A designed antibody Fv against YtxJ

The target was the bacillithiol system redox-active protein YtxJ from Flavobacteriales.

Target sequence: MGWFNKSSFNWTNIVSFNNLEDFMKLSYDHKLLLFKHSTRCSISSMAKNRIEVVNQSKIENCFLLDLISYREISDKIESIFQVKHESPQVLIIKDGKCIQHLSHMEINWSNIN

Starting Fv, with the heavy (H:) and light (L:) chains each numbered sequentially: VH: EVQLVQSGAEVKKPGASVKVSCKASGYTSALDFVYWVRQAPGQGLEWIGEIYLALLHTNFNEKFKSRATLTVDTSTSTAYLELSSLRSEDTAVYYCARHAGDDYWGQGTLVTVSS VL: DIQMTQSPSSLSASVGDRVTITCKASQNINFFLAWFQQKPGKAPKGLIRSTSLSYSGVPSRFSGSGSGTDFTLTISSLQPEDFATYYCQQTLSLPHTFGQGTKVEIK

Folding the sequences together gives this model.
């Protein structure tokens, strides 16, 4: 059963404004997923687990922001994309714009277009 | 179509400053980046730094951080690189570039530093 | 700083040849690698971004590949307008360093 799983799900962490800026540049090349994660919240951990399902992934380039550690970056994300902050939250970014956002229990690959 | 037009060539003495302009014509997004690259005669490309227009946030190559300033005048769609305390090794062609999904480069500005 | 080392530093080739230029990063840069073309007296022109994605208007004979630390630019059938200097650039971390360049000359 599990011996057909040859790769693991990988996150790219955003831990600096430089990382956010590189993320923005990459969004012109690819559709990106940004997961805003609260490490102290079980709802957030469950949502993160639902995304980490390798065989259901619709977006190859997935980024993780730790909301506890990087609140300043989270605040700027809200202002840049004009999407009200929620925790947990997924933003789908293309061409420097947020084209879809999901929060809490709605975070699932089936809801991502 | 976006075009980047840079200011003309400059001749400076050591210790002086130079300010190179880079004006965008055509439509540009407030969410794009302006970055600067230089090329000394017969040499390769050297990344100087960049400014992210959405945050007015700058990043520099450490080599230039103490002497370089990047600014933008949004009313004229013009970016500026100012480099102070010039030395002869700062003699180069200075390029501005913008990345907003496409690759746009200015024509270059020769800065010559000589006594 | 992440060092970017190109190979070869120069090469001579004929029109129609397949040309391969390599770029090695001193650290893992994932896929954050771009390629540029520059002709004498001209500004650089972007060819490839994110390792393998072409800029608009770039001929299909230009392709990029690689990952991690080892990257390749391939020109499948060299044309007269392709005689130029080629640079790689990493965009993962500051400073966004360039390779030293590879000059492609007519044989």
């Amino acid at each position: 059963m599990g011996w057909f799983n040859k790769s693991s799900f990988n996150w790219t962490n955003i831990v600096s404004f430089n990382n956010l800026e590189d993320f923005m540049k990459l969004s012109y090349d690819h559709k990106l997923l940004l997961f805003k994660h609260s490490t102290r919240c079980s709802i957030s951990s469950m949502a993160k687990n639902r995304i980490e399902v390798v065989n259901q992934s619709k977006i190859e380039n997935c980024f993780l922001l730790d909301l506890i550690s990087y609140r300043e970056i989270s605040d700027k994300i809200e202002s840049i994309f004009q999407v009200k902050h929620e925790s947990p939250q997924v933003l789908i970014i293309k061409d420097g714009k947020c084209i879809q956002h999901l929060s809490h229990m709605e975070i699932n690959w089936s809801n991502i277009n | 179509e976006v075009q980047l037009v840079q200011s003309g060539a400059e001749v400076k003495k050591p210790g002086a400053s130079v300010k190179v302009s880079c004006k965008a014509s055509g439509y540009t997004s407030a969410l794009d980046f302006v970055y600067w690259v230089r090329q000394a005669p017969g040499q390769g490309l050297e990344w100087i730094g960049e400014i992210y227009l959405a945050l007015l946030h700058t990043n520099f190559n450490e080599k230039f951080k103490s002497r370089a300033t990047l600014t933008v005048d949004t009313s004229t769609s013009t970016a500026y690189l100012e480099l102070s305390s010039l030395r002869s090794e700062d003699t180069a062609v200075y390029y501005c570039a913008r990345h907003a999904g496409d690759d746009y480069w200015g024509q270059g500005t020769l800065v010559t530093v000589s006594s | 700083d992440i060092q970017m080392t190109q190979s070869p530093s120069s090469l001579s080739a004929s029109v129609g040849d397949r040309v391969t230029i390599t770029c090695k990063a001193s650290q893992n840069i994932n896929f954050f690698l771009a390629w540029f073309q520059q002709k004498p007296g001209k500004a650089p022109k972007g060819l490839i971004r994110s390792t393998s994605l072409s800029y608009s208007g770039v001929p299909s004979r230009f392709s990029g590949s690689g990952s991690g630390t080892d990257f390749t630019l391939t020109i499948s059938s060299l044309q007269p307008e392709d005689f130029a200097t080629y640079y790689c650039q990493q965009t993962l971390s500051l400073p966004h360093t360039f390779g030293q360049g590879t000059k492609v000359e007519i044989k």

All structures and binding effects described here came from computation, and none from measurement.

The first design changed G to Y at position H:101, in CDR-H3, where the glycine only grazed Y28 of the target (target residues carry no prefix). The mutation was predicted to impair binding relative to the starting Fv, which remained the reference. No reliable pose emerged. The loop may have needed the flexibility of glycine, or lacked room for a ring.

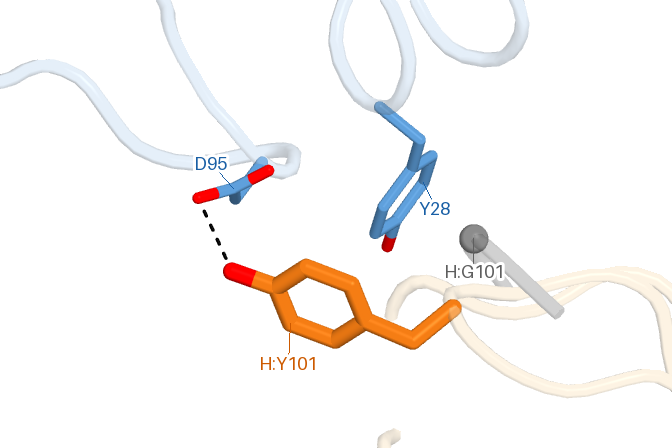
G to Y at H:101 with Y28 and D95, showing the old side chain in gray, the new one in orange and target residues in blue. Throughout, dashed lines are the polar contacts of just the one model drawn; a bond that most other predictions lack is treated as absent in the text.

The next design combined R to E at position L:49 with T to S at position L:91. The framework residue L:R49 had packed against D29 and formed a salt bridge with it, while L:T91 had no steady target contact. The pair was predicted to destabilize the complex and was dropped. The pose was uncertain. Repulsion between the new glutamate and D29 was a plausible cause, although neither mutation was tested alone.

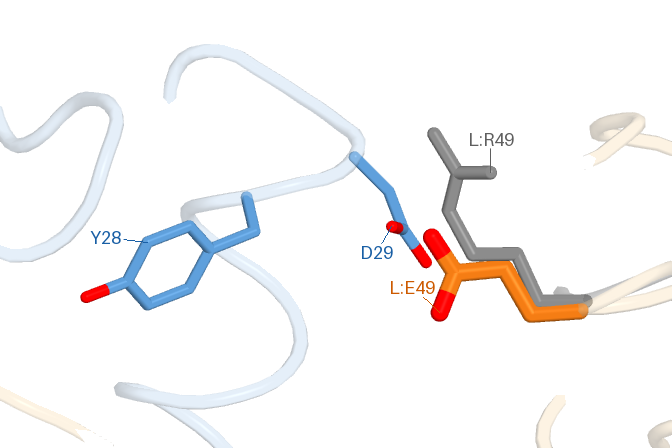
R to E at L:49, with target residues Y28 and D29.

L to F at position H:31 was then paired with Y to R at position H:52. The leucine had brushed Y28 and G96, and the tyrosine had rested against E21. This design was expected to be a weaker binder and was set aside. It could not be placed with confidence. Arginine might seem a natural partner for E21, but any benefit may have been outweighed by losing the ring at H:52 or adding bulk at H:31.

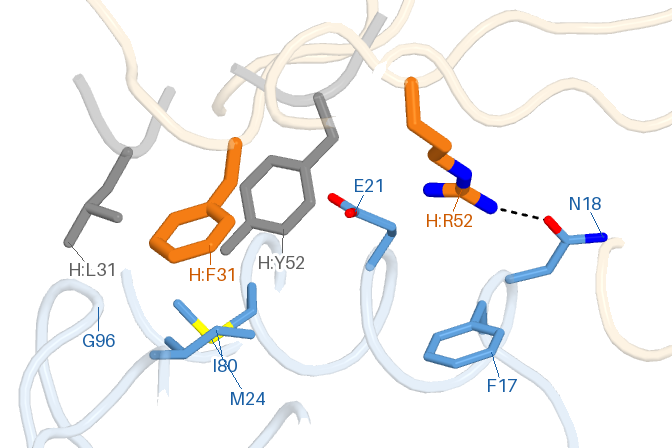
L to F at H:31 and Y to R at H:52, with F17, N18, E21, M24, I80 and G96.

In CDR-H3, H to R at position H:99 replaced a histidine that scarcely reached K25. The mutation was predicted to improve binding, and this design became the reference. The arginine made no steady target contact, so the contacts did not explain the gain. A more dependable positive charge may have suited a surface bearing several acidic residues.

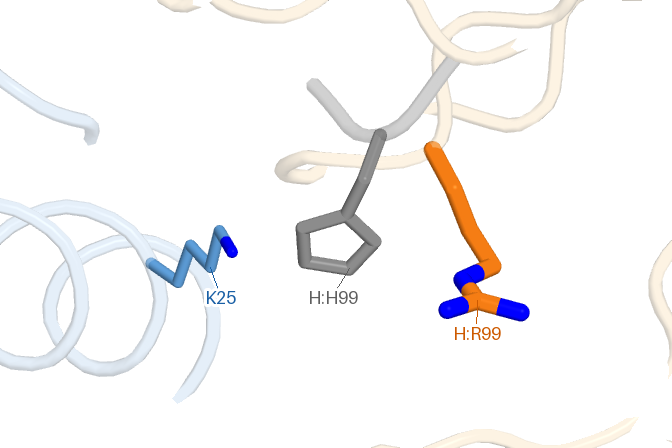
H to R at H:99, with target residue K25.

F to Y at position L:31 altered a CDR-L1 residue that had packed on L26 at the start but had no steady contact in the current reference. The mutation was predicted to impair binding severely and was rejected. With no trustworthy pose, the cause stayed unclear, though a hydroxyl can be costly if it is buried without a partner.

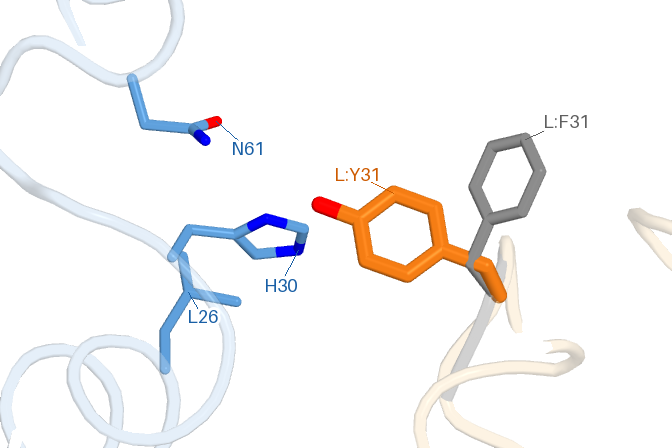
F to Y at L:31, with target residues L26, H30 and N61.

In CDR-H2, N to L at position H:59 removed a side chain that hydrogen-bonded to E21. Predicted binding was essentially unchanged, and the asparagine was retained. The leucine packed on N18 and E21, while H:H57 lost its hydrogen bond and packing with E21. Elsewhere, H:L55 reached I80, L:F32 met D22, and the backbone of L:L92 hydrogen-bonded to N18. These gains apparently balanced the losses.

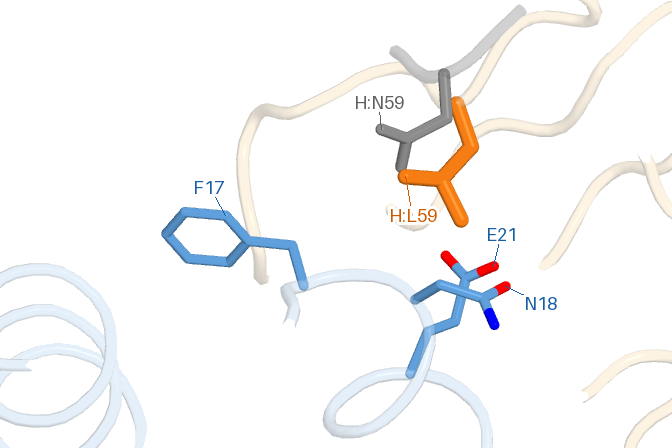
N to L at H:59, with target residues F17, N18 and E21.

D to A at position H:32 trimmed a CDR-H1 residue with no persistent target contact. A much weaker binder was expected, so the aspartate stayed. The variant had no dependable pose, and no lost contact accounted for the result. The carboxylate may have helped hold the loop in shape.

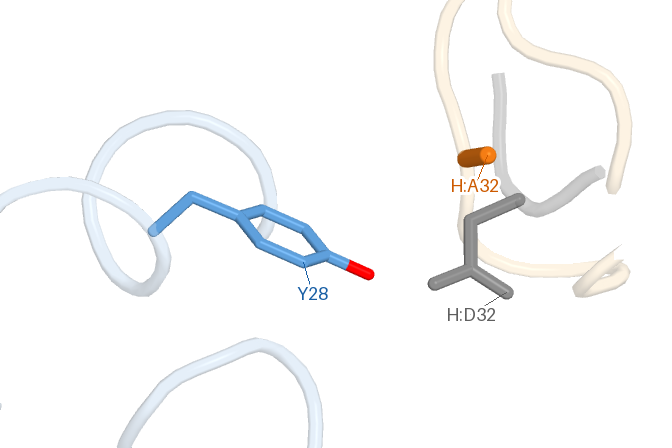
D to A at H:32, with target residue Y28.

Another design joined L to K at position H:31 with Y to F at position H:52. The leucine had no steady contact in the reference, and the tyrosine still lay against E21. Together the mutations were predicted to destabilize the complex greatly, and the design was discarded. Its pose was unresolved. Exchanging a hydrophobic side chain for a charged one was the more drastic step, but this design alone could not apportion the loss.

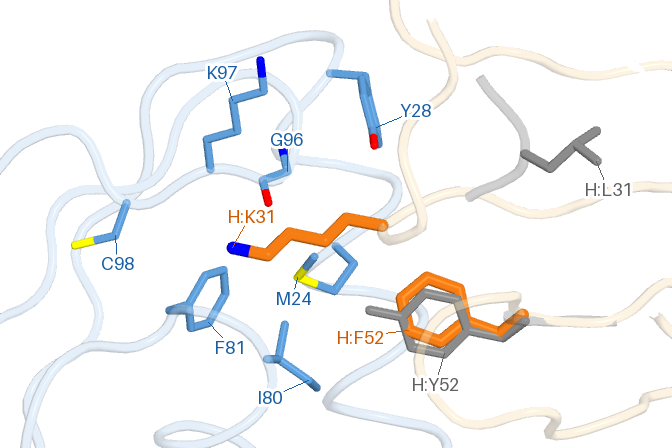
L to K at H:31 and Y to F at H:52, with M24, Y28, I80, F81, G96, K97 and C98.

Y to F at position H:52 next appeared with H to R at position H:57. Both original residues had packed on E21, and the histidine had also hydrogen-bonded to it. The combination was predicted to stabilize the complex and became the reference. H:F52 packed on M24 as well as E21. H:R57 formed a salt bridge with E21, hydrogen-bonded to N18 and lay against F17, while H:L55 gained contact with I80. Arginine probably suited this spot because it offered both a charged tip and a long stem for packing, and phenylalanine suited the nonpolar M24. Their separate contributions were unknown.

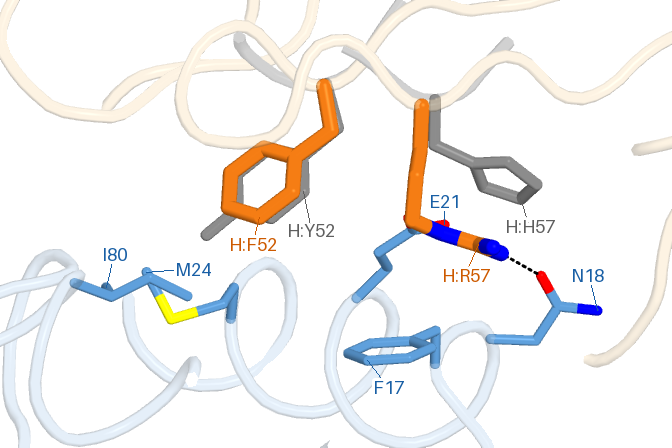
H to R at H:57 and Y to F at H:52, with F17, N18, E21, M24 and I80.

N to G at position H:59 was tried together with L to V at position L:53. The asparagine had hydrogen-bonded to E21, and the leucine, in CDR-L2, had packed on D29. This design was expected to be a far weaker binder and was not kept. No convincing pose was found. Since leucine had been tolerated at H:59, the missing hydrogen bond alone seemed an insufficient explanation. Glycine may have loosened CDR-H2, or valine may have fallen short of D29.

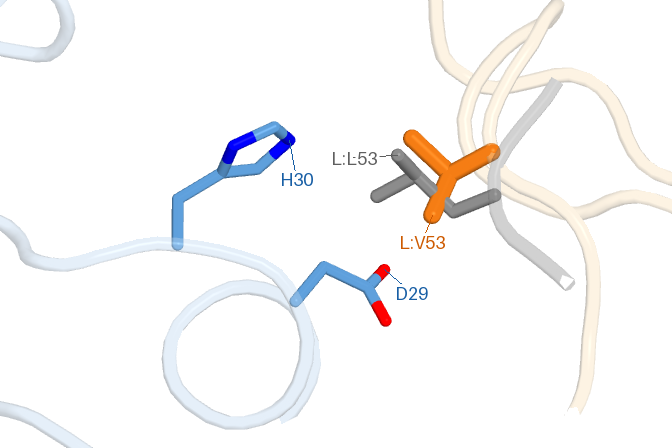
L to V at L:53, with target residues D29 and H30.

A to P at position H:54 changed a CDR-H2 residue that made only glancing contact with I80. The mutation was predicted to improve binding and was carried into a new reference. The proline packed against I80. Its ring probably supplied the nonpolar surface that alanine lacked, and may also have stiffened the loop in a useful shape.

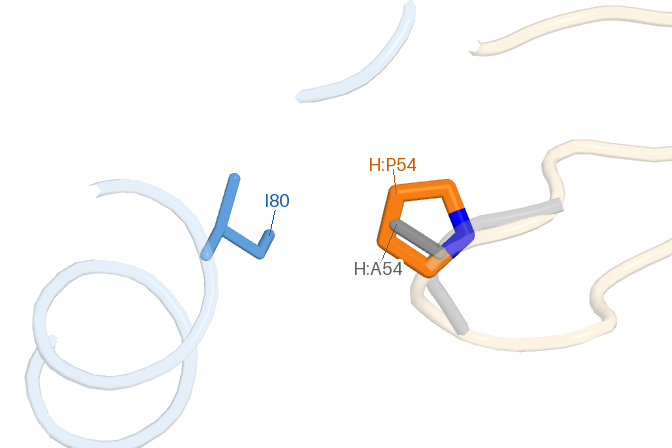
A to P at H:54, with target residue I80.

F to Y at position L:31 was tested again in this background, where the phenylalanine lightly touched L26 and H30. Once more it was predicted to destabilize the complex markedly, and the phenylalanine stayed. The tyrosine packed on L26, but the pose shifted, separating H:F33 from M24 and H:F52 from I80. Accommodating the hydroxyl may therefore have cost hydrophobic packing elsewhere in the interface.

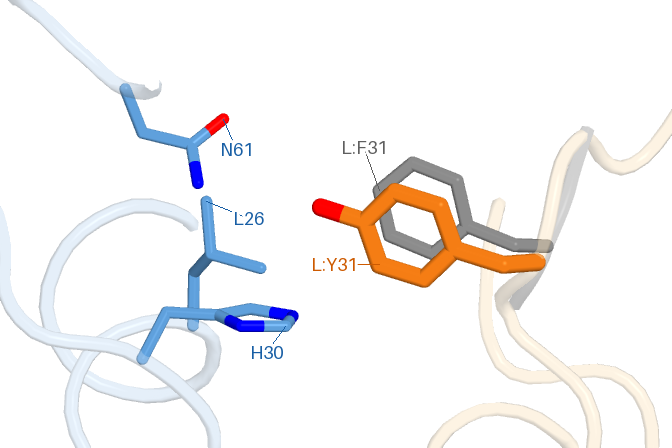
F to Y at L:31, with target residues L26, H30 and N61.

R to K at position H:99 replaced an arginine that by now formed a salt bridge with D29. The mutation was predicted to leave binding about the same, and arginine was retained. The lysine lost the bridge and only skimmed Y28. As with the earlier gain at this position, the result suggested that positive charge mattered more than a particular ion pair.

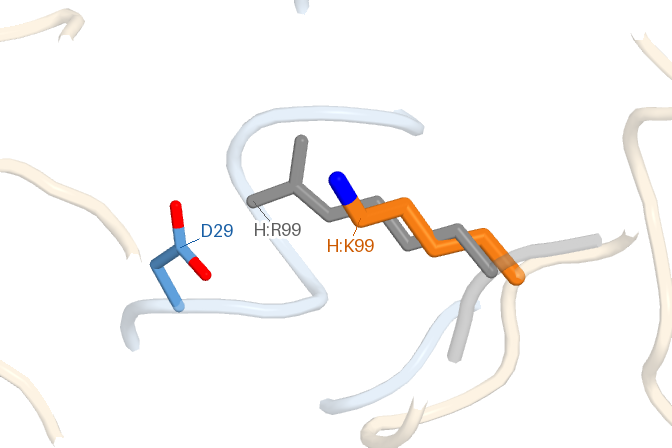
R to K at H:99, with target residue D29.

In CDR-L3, H to Y at position L:96 replaced a histidine at the edge of contact with K25. This design was expected to be a stronger binder and took over as the reference. The tyrosine hydrogen-bonded to K25. Its greater length probably brought an acceptor within reach of the lysine, which had already been paired with H:E50 in the starting Fv.

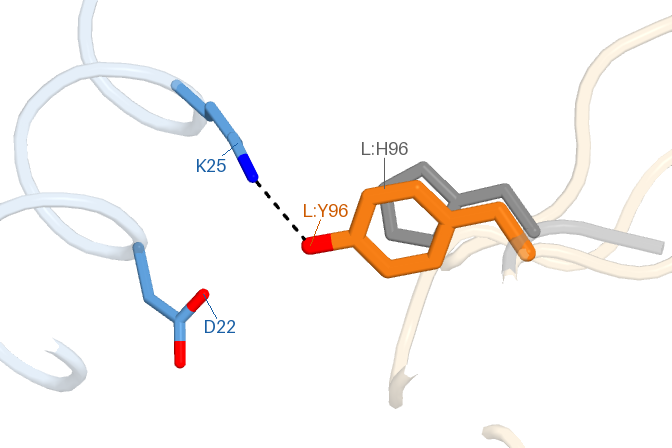
H to Y at L:96, with target residues D22 and K25.

L to K at position H:31 was then made alone, with the leucine still lacking a steady target contact. It was predicted to impair binding sharply and was rejected. No reliable pose was obtained. The lysine was thus sufficient for a large predicted loss, and had probably caused the earlier one with H:F52. The leucine may have supported its loop, or a charge may have been unwelcome near the target's M24 and I80.

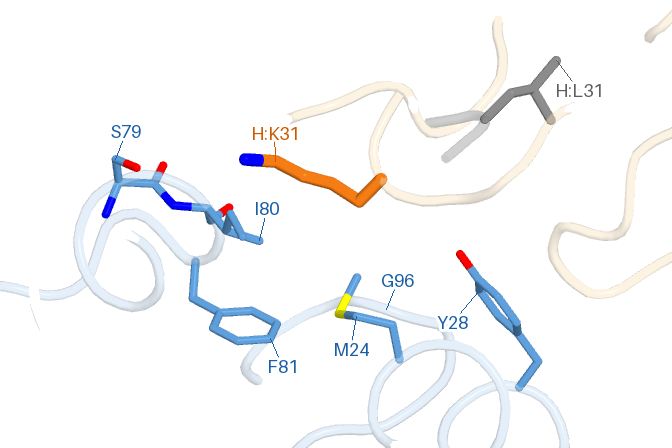
L to K at H:31, with M24, Y28, S79, I80, F81 and G96.

F to Y at position H:33 modified a central ring that packed on E21, M24, K25 and Y28. The mutation was predicted to destabilize the complex, leaving the reference in place. The tyrosine kept only K25 and Y28. H:P54 moved from I80 to M24, H:L55 exchanged F17 for L20 and E21, and L:L53 lost D29. The hydroxyl seemed to fit poorly in this close-packed site, forcing its neighbors into less favorable contacts.

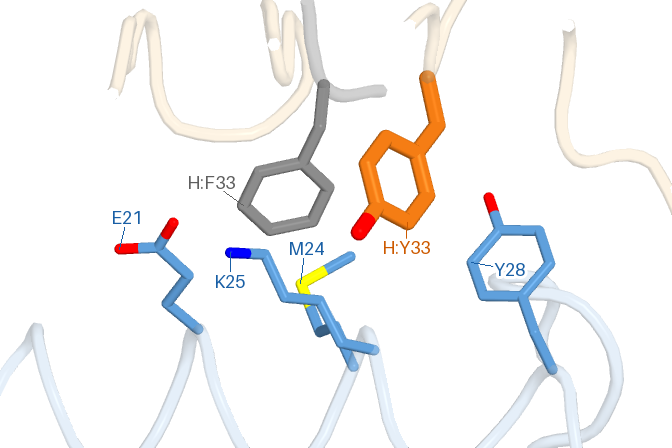
F to Y at H:33, with target residues E21, M24, K25 and Y28.

L to K at position H:31 was also combined with G to P at position H:101. The leucine had no lasting contact, and the glycine grazed Y28 and D95. The design was expected to be a much weaker binder and was dropped. H:K31 hydrogen-bonded to Y28 through its own backbone and also bonded to the backbone of I80. H:A100 packed on Y28, while the proline barely met D95. The new contacts evidently did not offset the cost, perhaps that of desolvating the lysine. Because H:K31 alone had fared so poorly, the proline's effect could not be judged.

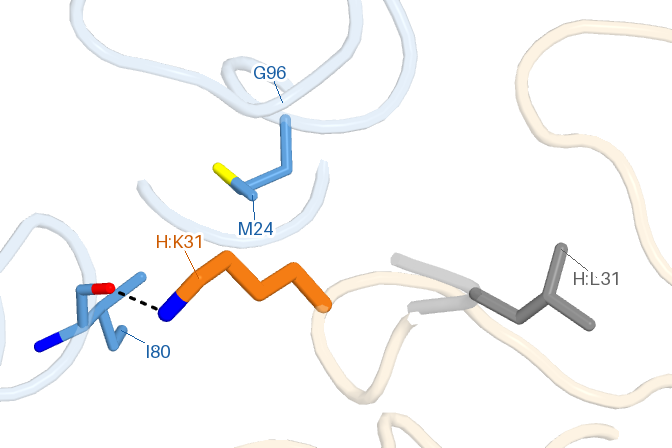
L to K at H:31, with target residues M24, I80 and G96.

T to P at position H:58 altered a CDR-H2 residue with no steady target contact. The mutation was predicted to impair binding greatly, and the threonine was kept. The proline made no steady contact either, but the pose shifted. Proline restricts the backbone and removes an amide hydrogen, so it may have distorted the segment presenting H:R57 and H:N59 to E21.

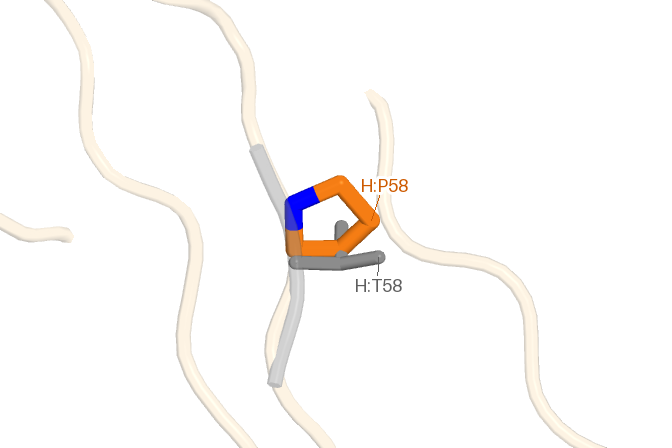
T to P at H:58, with no target residue close enough to be drawn.

The best design overall was the reference established by L:Y96, which also carried H:F52, H:P54, H:R57 and H:R99. It was expected to be a far stronger binder than the starting Fv, and its interface was modelled with confidence.

Final sequence: VH: EVQLVQSGAEVKKPGASVKVSCKASGYTSALDFVYWVRQAPGQGLEWIGEIFLPLLRTNFNEKFKSRATLTVDTSTSTAYLELSSLRSEDTAVYYCARRAGDDYWGQGTLVTVSS VL: DIQMTQSPSSLSASVGDRVTITCKASQNINFFLAWFQQKPGKAPKGLIRSTSLSYSGVPSRFSGSGSGTDFTLTISSLQPEDFATYYCQQTLSLPYTFGQGTKVEIK

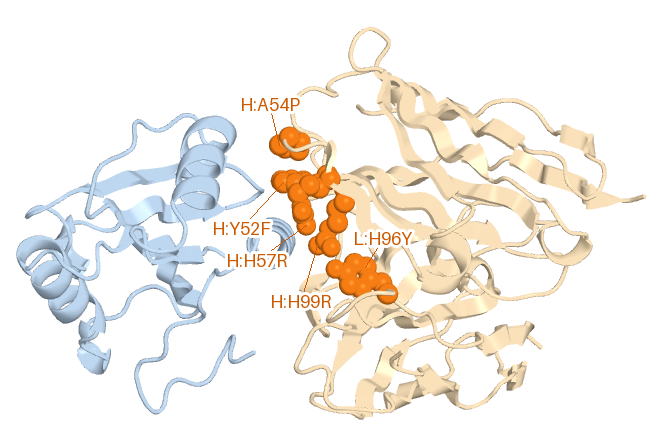
The final complex, with the target in pale blue, the binder in pale orange and side chains that differ from the start as orange spheres.

Against this largely helical surface of YtxJ, the predictions favored hydrophobic packing surrounded by complementary polar groups. H:F33 lay across E21, M24, K25 and Y28, while H:F52, H:P54 and H:L55 together covered F17, M24, K76 and I80. L:F31 and L:F32 added rings against F4 and L26. The acidic residues were met by positive charge, E21 by H:R57 and D29 by L:R49 and H:R99, with lysine serving about as well at H:99. K25 was matched by the carboxylate of H:E50 and the hydroxyl of L:Y96. H:D32 hydrogen-bonded to Y28, L:S50 to H30 and H:N59 to E21, although leucine had been tolerated at H:59.

The predictions disfavored tyrosine at H:33, L:31 and H:101, lysine at H:31, alanine at H:32 and proline at H:58. Reversing the charge at L:49 and shortening H:59 and L:53 were also suspect, though tested only in paired mutations. Overall, they favored extending side chains that almost reached a suitable partner, as at H:54 and L:96, while preserving the residues that appeared to hold the loops in shape.